# Fitting a nanobody to an MmcQ/YjbR protein

A surface that mixes aromatic rings, charges and exposed backbone poses a chemical problem: a binder must cover the greasy parts without stranding the polar ones. Here that surface belongs to an MmcQ/YjbR family DNA-binding protein from Actinomycetes, and the binder is a nanobody.

Target sequence: MTTRDRLRAFALSLPEATEDFPWGESAIKVNGKVFVFLGPERASGPRRATVKLDESHGHALSIEGAEPTGYGLGSSGWVTLPLRAPGVALDLLRDWVEESYRIVAPNRLVAELDARSG

Starting nanobody: QVQLQESGGGLVQAGGSLRLSCAASGSTEGIFGMGWYRQAPGKEREFVAAINWGGSTNYADSVKGRFTISRDNAKNTVYLQMNSLKPEDTAVYYCAVFILDLGNYEYWGQGTQVTVSS

The two are predicted to dock like this:
């Protein structure tokens, strides 16, 4: 399984997460709102993900090839980054997907997530 | 709010070409992707082509190799070059935008008619 596949599986394991494919590109949502955008299933270039961050925002932007997501999304905390780069490990990506989930999801679902990790 | 204005539709003989344009105006911050859908009489609206903020493109299988989507970021305008047109391409073509931070909002234009005569 690719890093993208593992990250997708992790994102979908979060409470009430669902996947949608706006024009064939994977967007994973909670309560109707995207918390990770994985882009097309097949791409000619490096695989990337887009997440909304607060505490980890500066760290994510320090990754080679990472950038604030365009059209003003970067000012709202959205970062687009490559899945393969120095300093990027699957566990770190999972932490950032979870941070994005915690920012986007309603409090009830965040509480459910907290109960799982106990 | 985002307003979309399509243009470039019309009547063309099979084998001909048309170029559609869609200009976005208003609150265009947060547009993650722009694209085209079409709807023929008696059929559901179907995906045609899209281009995201990063320039990644996606096409419906029925139009690959004949249609090309492109974007002028400075003008918030997307273009659809349609070559080798077939009667089956006859439809109303709708421009759409995807706004990531606003919960998957899609704004739609009023549509432009494309009619391909045999």
């Amino acid at each position: 399984m690719t890093t993208r596949d593992r990250l997708r599986a992790f994102a979908l394991s979060l409470p009430e997460a669902t996947e949608d494919f706006p024009w064939g590109e994977s967007a994973i949502k909670v309560n109707g709102k995207v918390f990770v955008f994985l882009g097309p299933e097949r791409a000619s270039g490096p695989r990337r993900a887009t997440v909304k961050l607060d505490e980890s925002h500066g760290h994510a932007l320090s990754i080679e090839g990472a950038e604030p997501t365009g059209y003003g999304l970067g000012s709202s905390g959205w970062v687009t980054l490559p899945l393969r780069a120095p300093g990027v490990a699957l566990d770190l990506l999972r932490d950032w997907v979870e941070e994005s989930y915690r920012i986007v999801a309603p409090n009830r679902l965040v509480a459910e997530l907290d109960a799982r990790s106990g | 709010q985002v307003q979309l204005q399509e243009s470039g539709g019309g009547l063309v003989q099979a084998g001909g070409s048309l170029r559609l344009s869609c200009a976005a105006s208003g609150s265009t911050e947060g547009i993650f992707g722009m694209g085209w859908y079409r709807q023929a009489p008696g059929k559901e609206r179907e995906f045609v082509a899209a281009i995201n903020w990063g320039g990644s493109t996606n096409y419906a299988d029925s139009v690959k190799g004949r249609f090309t989507i492109s974007r002028d970021n400075a003008k918030n305008t997307v273009y659809l070059q349609m070559n080798s047109l077939k009667p089956e391409d006859t439809a109303v073509y709708y421009c759409a935008v995807f706004i990531l931070d606003l919960g998957n909002y899609e704004y739609w234009g009023q549509g432009t008619q494309v009619t391909v005569s045999s």

All structures and changes in binding come from computer prediction, not laboratory measurement. Numbering is sequential along each chain rather than by an antibody scheme. Substitutions are always in the binder, and the running best begins as the starting nanobody.

## The binding loops and the target's aromatic rings

Problem: Gly30 in CDR1 grazes target Tyr71. In CDR3, Phe98 rests on target Pro22 and Trp23, while Asp101 forms a salt bridge with target Lys52 and hydrogen-bonds to Trp78. Is Gly30→Tyr + Phe98→Ile + Asp101→Leu predicted to bind worse?

Solution: Yes, worse, with no reliable pose. Losing a ring and a charge pair could each hurt, but their effects cannot be separated.

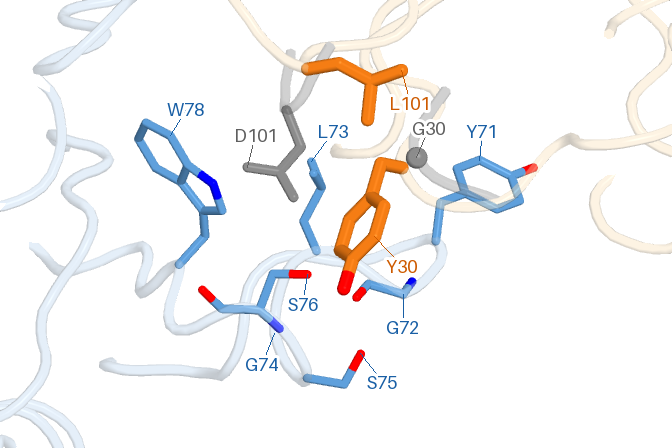
Asp101→Leu and Gly30→Tyr, laid onto the earlier pose near target Tyr71 and Trp78, with old side chains gray, new ones orange and target residues blue. In every panel, a dashed line is a polar contact in that particular model; a bond that most other predictions lack is treated as absent in the text.

Problem: Trp53 in CDR2 lies against target Glu67, Gly70 and Tyr71. Met34 brushes target Trp23, and Ser56 brushes target Glu25 and Pro40. How should Met34→Leu + Trp53→Lys + Ser56→Lys rank against the running best in predicted binding?

Solution: Below it, without a dependable placement. Despite the nearby glutamates, lysine may be a poor replacement for a broad ring.

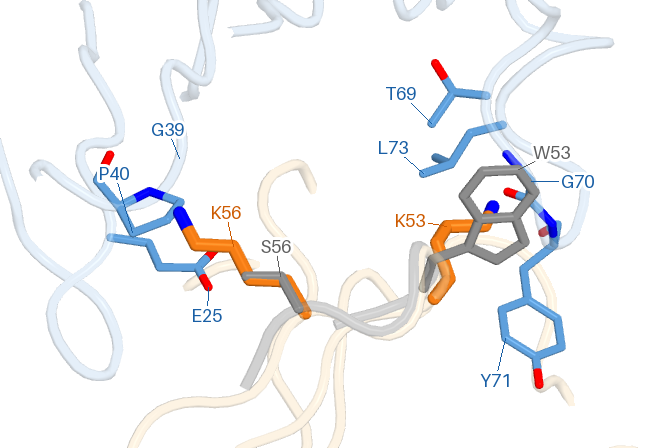
Trp53→Lys and Ser56→Lys, laid onto the earlier pose near target Glu25, Pro40 and Tyr71.

Problem: Ile31 leans on target Tyr71, and Ala50 on target Trp23. Going by the prediction, would you keep or drop Ile31→Pro + Ala50→Leu?

Solution: Drop it; modelled binding suffers and the pose is uncertain. Proline may distort CDR1, or leucine may crowd the target's tryptophan.

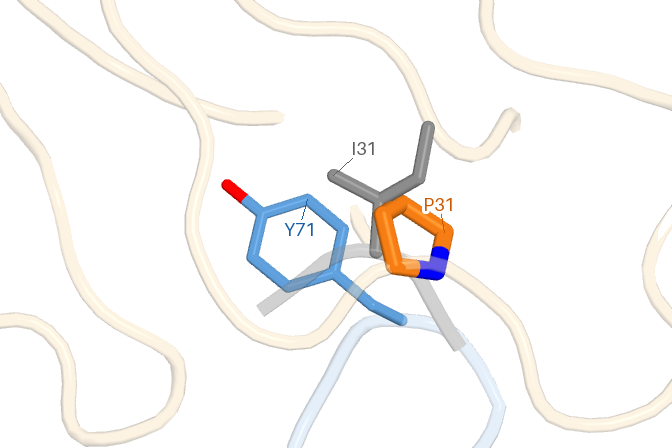
Ile31→Pro beside target Tyr71.

Problem: Ser56 sits at the edge of target Glu25 and Pro40, and Phe98 covers target Pro22 and Trp23. Is Ser56→Thr + Phe98→His a predicted downgrade?

Solution: Yes, a downgrade, with no trustworthy pose. Histidine is smaller and more polar than phenylalanine, which plausibly suits this greasy patch less well.

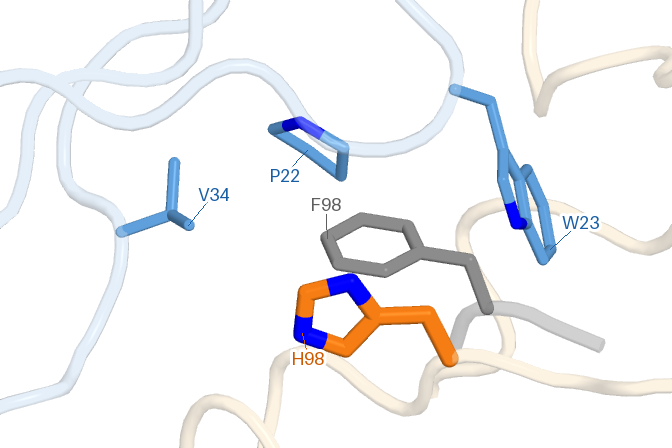
Phe98→His near target Pro22, Trp23 and Val34.

Problem: Ala50 meets target Trp23, while Leu100 nestles against target Val34 and Trp78. Is Ala50→Thr + Leu100→Val expected to bind worse?

Solution: Yes, worse, and its placement is unresolved. Threonine may be too bulky for its spot, or valine too short to reach its partners.

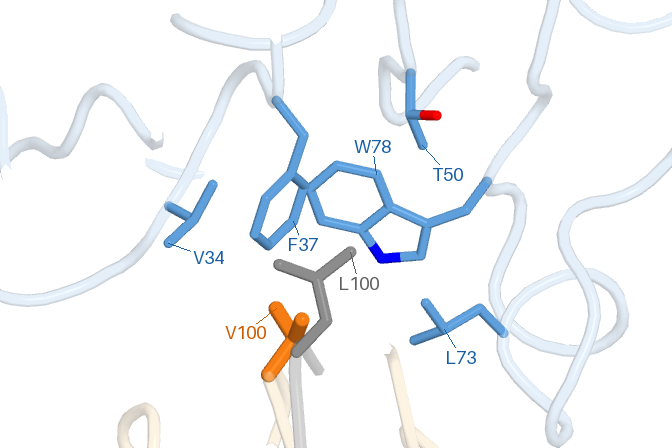
Leu100→Val near target Val34, Phe37 and Trp78.

## Around target Trp23 and Val34

Problem: Gly33 only skims target Trp23, Gly54 has no stable partner, and Asn104 rests on target Lys29. Where should Gly33→Tyr + Gly54→Leu + Asn104→Gln rank in predicted binding?

Solution: Far above the reference, so this mutant becomes the running best. Tyr33 lies against target Trp23, Glu25 and Phe37 and hydrogen-bonds to Glu25. Gln104 reaches target Lys33 and Val34, bonding to the latter's backbone, while Leu54 just grazes target Arg48 and Glu67.

Binder Tyr37 gains a hydrogen bond to the backbone of target Pro22, though binder Asp101 loses its salt bridge. Filling the space beside glycine with a ring and extending an amide's reach probably both help, but neither is tested alone.

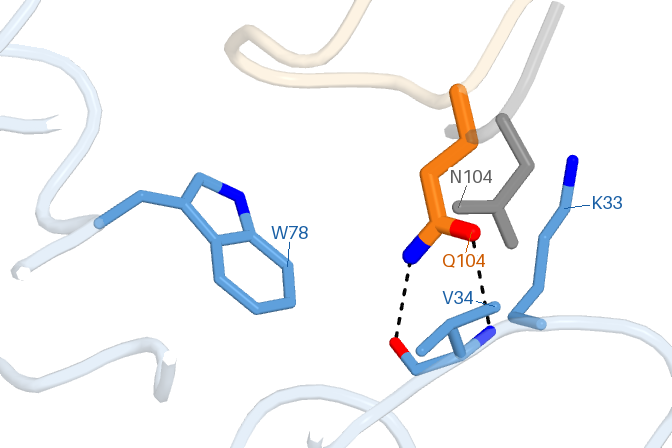
Asn104→Gln near target Lys33, Val34 and Trp78, with the old binder laid onto the new pose.

Problem: Thr28 makes no lasting contact, while Tyr33 touches target Trp23, Glu25 and Phe37. On predicted binding, would you keep or drop Thr28→Val + Tyr33→Arg?

Solution: Drop it; modelled binding suffers greatly and no convincing pose emerges. Arginine could pair with the glutamate, but probably cannot replace tyrosine's fit against the rings.

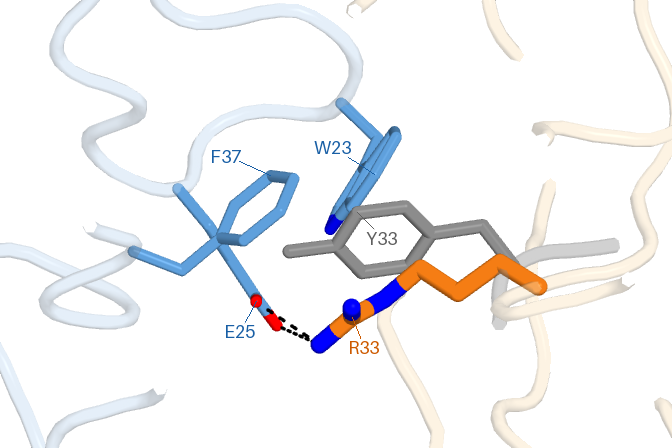
Tyr33→Arg near target Trp23, Glu25 and Phe37.

Problem: In CDR3, Ala96 sits against target Trp23, which Glu106 touches only lightly. Should Ala96→Lys + Glu106→Met count as a predicted downgrade?

Solution: Yes, a large one. Met106 settles on target Trp23, but Lys96 hardly meets it and binder Tyr37 no longer packs there. A long, charged side chain probably disrupts the snug fit around this ring.

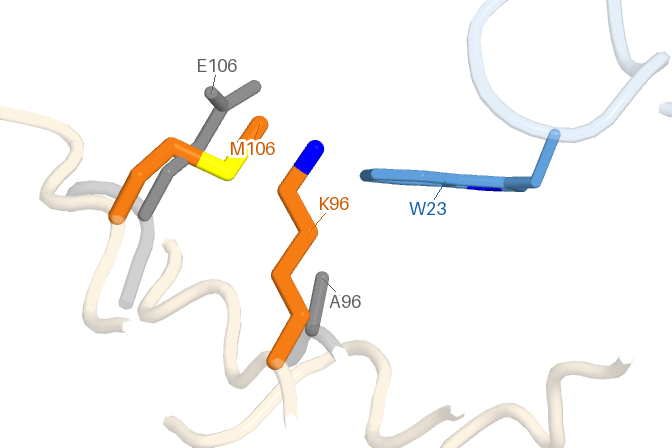
Ala96→Lys and Glu106→Met around target Trp23.

## The target's 67–71 loop and neighboring strands

Problem: Trp53 now spans target Glu67 through Gly70. Glu29 brushes target Tyr71, and Gly103 has no regular partner. Is Glu29→Asp + Trp53→Tyr + Gly103→Ser predicted to bind worse?

Solution: Yes, far worse. Tyr53 lies along target Thr69 through Tyr71 and hydrogen-bonds to Tyr71 and Thr80. Asp29 meets target Gly72, and Ser103 stays unengaged. Binder Asp101 loses its backbone bond to target Trp78, perhaps because replacing glycine bends CDR3, but the contacts do not clearly explain so large a fall.

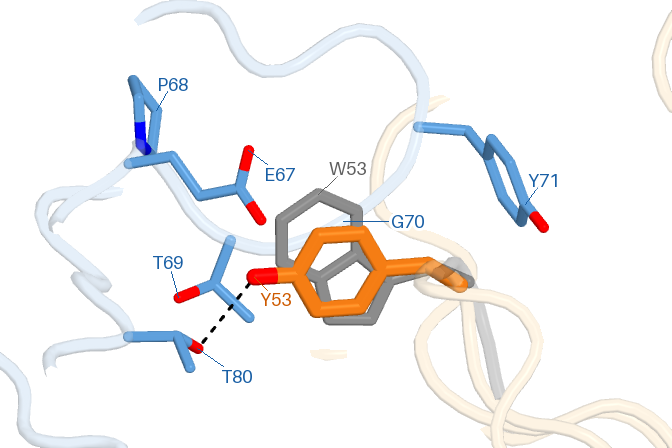
Trp53→Tyr near target Glu67 through Tyr71 and Thr80.

Problem: Val97 skims target Trp23, and Leu100 now packs against target Phe37 and Trp78. How should Val97→Leu + Leu100→Tyr rank in modelled binding?

Solution: Far below the reference. Tyr100 touches target Val34, Phe37 and Trp78, while Leu97 has no steady partner. The pose shifts: binder Phe32 leaves target Phe37 and Thr69, and binder Tyr37 loses its bond to target Pro22. The larger ring may push its neighbors out of position.

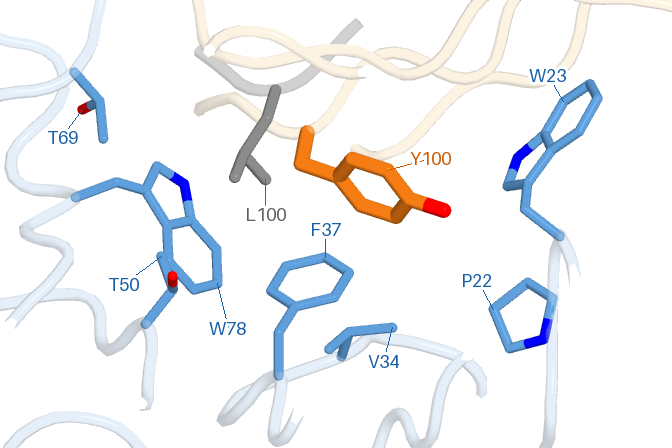
Leu100→Tyr among target Val34, Phe37 and Trp78.

Problem: Gly30 grazes target Tyr71. Gln104 rests on target Lys33 and Val34 and bonds to the Val34 backbone. Would the prediction have you keep or drop Gly30→Ser + Gln104→Asn?

Solution: Drop it; computed binding suffers badly. Ser30 finds no partner, and Asn104 keeps the hydrogen bond but loses the packing. The backbone bond from binder Asp101 to target Trp78 also disappears. The shorter amide may pull CDR3 out of place.

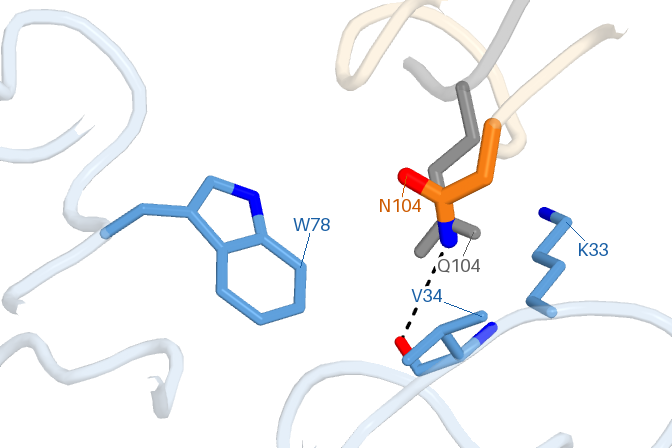
Gln104→Asn near target Lys33, Val34 and Trp78.

Problem: Trp53 covers target Glu67 through Gly70, and Leu102 rests on target Ser76. We would like to know whether Trp53→Tyr + Leu102→Asp is a predicted downgrade.

Solution: No, an upgrade, and both substitutions carry forward. Asp102 forms a salt bridge with target Lys52, restoring a charge pair on that lysine. Tyr53 packs against target Pro68 and Thr69 and hydrogen-bonds to Thr80 and the Glu67 backbone, while binder Leu54 settles on target Glu67.

An acid probably suits this polar spot better than leucine. Because Tyr53 also appears in a much poorer mutant, its own contribution is uncertain.

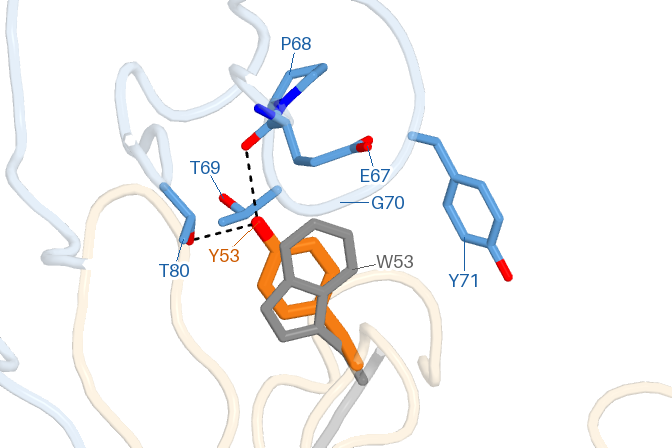
Trp53→Tyr beside target Glu67, Pro68, Thr69 and Thr80.

## Hydrogen bonds along CDR1 and CDR3

Problem: Tyr33 contacts target Trp23, Glu25 and Phe37, while Gln104 contacts target Lys33 and Val34. Is Tyr33→Leu + Gln104→Asn expected to bind worse?

Solution: Yes, much worse. Leu33 keeps only target Trp23 and cannot hydrogen-bond to Glu25. Asn104 retains target Lys33 and the backbone bond but no longer packs on Val34. Both smaller side chains probably leave gaps.

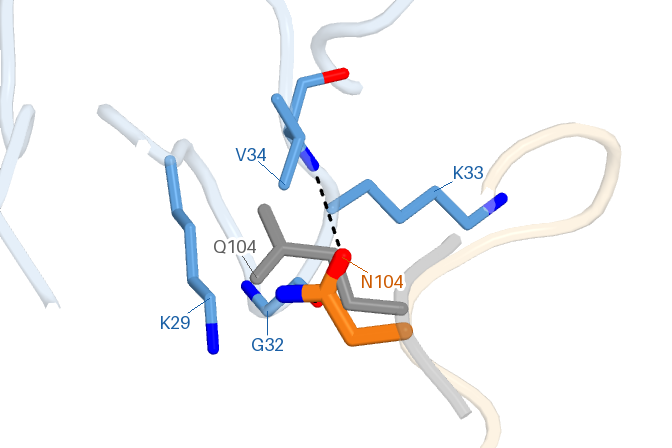
Gln104→Asn near target Lys29, Lys33 and Val34, with the old binder laid onto the new pose.

Problem: Gly30 now has no steady contact, and Asp101 bonds to target Trp78 through its own backbone. Where should Gly30→Ser + Asp101→Asn rank in predicted binding?

Solution: Above the reference, making it the running best. Ser30 hydrogen-bonds to the backbone of target Gly74, and Asn101 preserves the bond to target Trp78, although binder Tyr33 loses contact with target Phe37.

With binder Asp102 serving target Lys52, a neighboring negative charge may be unnecessary. Ser30 makes no such bond in the earlier mutant carrying it, so its value may depend on its surroundings.

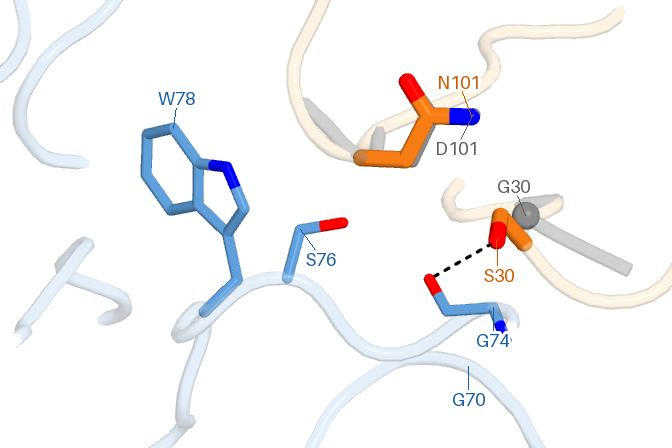
Asp101→Asn and Gly30→Ser near target Gly74, Ser76 and Trp78.

Problem: Glu29 shares a backbone-to-backbone hydrogen bond with target Tyr71, and the backbone of Asn101 bonds to target Trp78. Judging by the model, would you keep or drop Glu29→Pro + Asn101→Arg?

Solution: Drop it; predicted binding suffers sharply. Pro29 rests on target Tyr71 but loses the hydrogen bond, while Arg101 keeps its own. Binder Tyr53 and Leu54 let go of target Glu67, despite new bonds elsewhere to target Glu25. Proline, which has no backbone NH, may reshape CDR1, and arginine may be unwelcome near target Lys52.

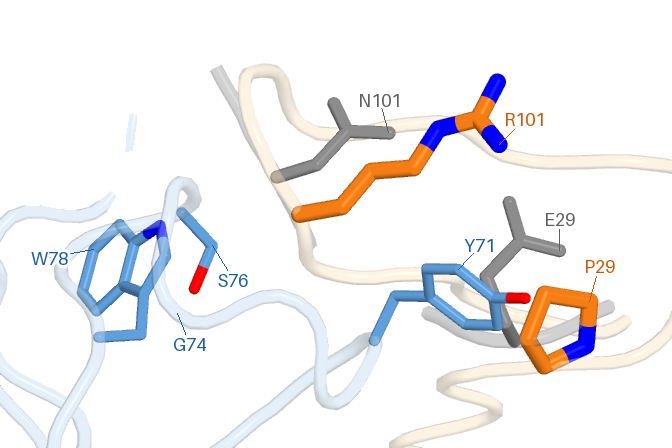
Asn101→Arg and Glu29→Pro near target Tyr71, Ser76 and Trp78.

Problem: Asn58 bonds to the backbone of target Trp23 and touches Gly24. Phe98 packs against target Trp23 and Phe37. Is Asn58→Ser + Phe98→Tyr a predicted downgrade?

Solution: Yes, a severe one, with no credible pose. Serine may fall short of the target backbone, or tyrosine's hydroxyl may be buried without a partner.

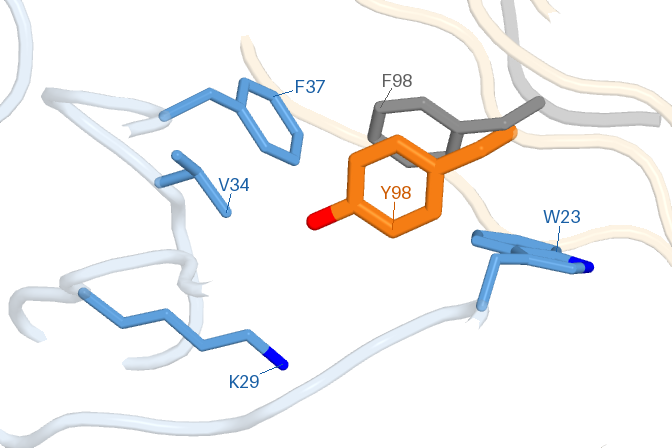
Phe98→Tyr near target Trp23, Val34 and Phe37.

## What this target wants from a binder

The best design overall carries Gly30→Ser + Gly33→Tyr + Trp53→Tyr + Gly54→Leu + Asp101→Asn + Leu102→Asp + Asn104→Gln. It has a confidently modelled interface and is predicted to bind far better than the start.

Final nanobody: QVQLQESGGGLVQAGGSLRLSCAASGSTESIFYMGWYRQAPGKEREFVAAINYLGSTNYADSVKGRFTISRDNAKNTVYLQMNSLKPEDTAVYYCAVFILNDGQYEYWGQGTQVTVSS

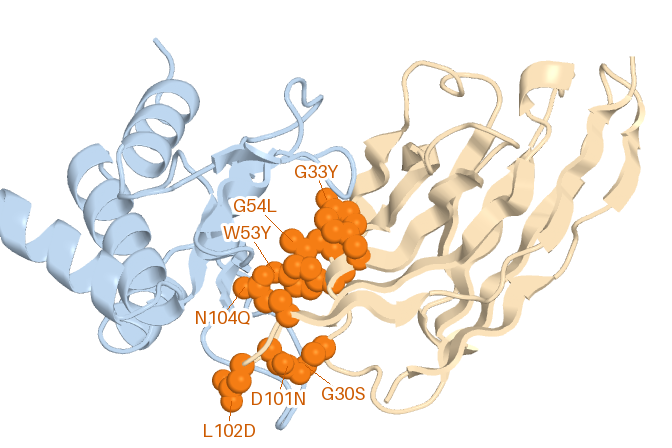
The whole final complex, with the target pale blue, the binder pale orange and side chains that differ from the start as orange spheres.

The predictions favor enclosing target Trp23 with binder rings at Tyr33, Tyr37, Phe47 and Phe98, alongside small residues at Ala50 and Ala96. Binder Phe32, Phe98 and Leu100 cover target Phe37, and Leu100 also meets target Trp78.

Around this core, they favor polar groups with the right reach: binder Tyr33 for target Glu25, Asp102 for target Lys52, and Gln104 for target Val34. Binder Tyr53 and Leu54 hold the region around target Glu67 and Thr80, while binder Glu29, Ser30, Asn58 and Asn101 add hydrogen bonds involving backbone.

They disfavor mutants that put positive charges at binder positions 33, 53, 96 or 101, introduce proline into CDR1, enlarge Ala50, replace Phe98 or Leu100, or shorten Gln104. Since every mutant combines substitutions, these preferences remain inferences about individual positions.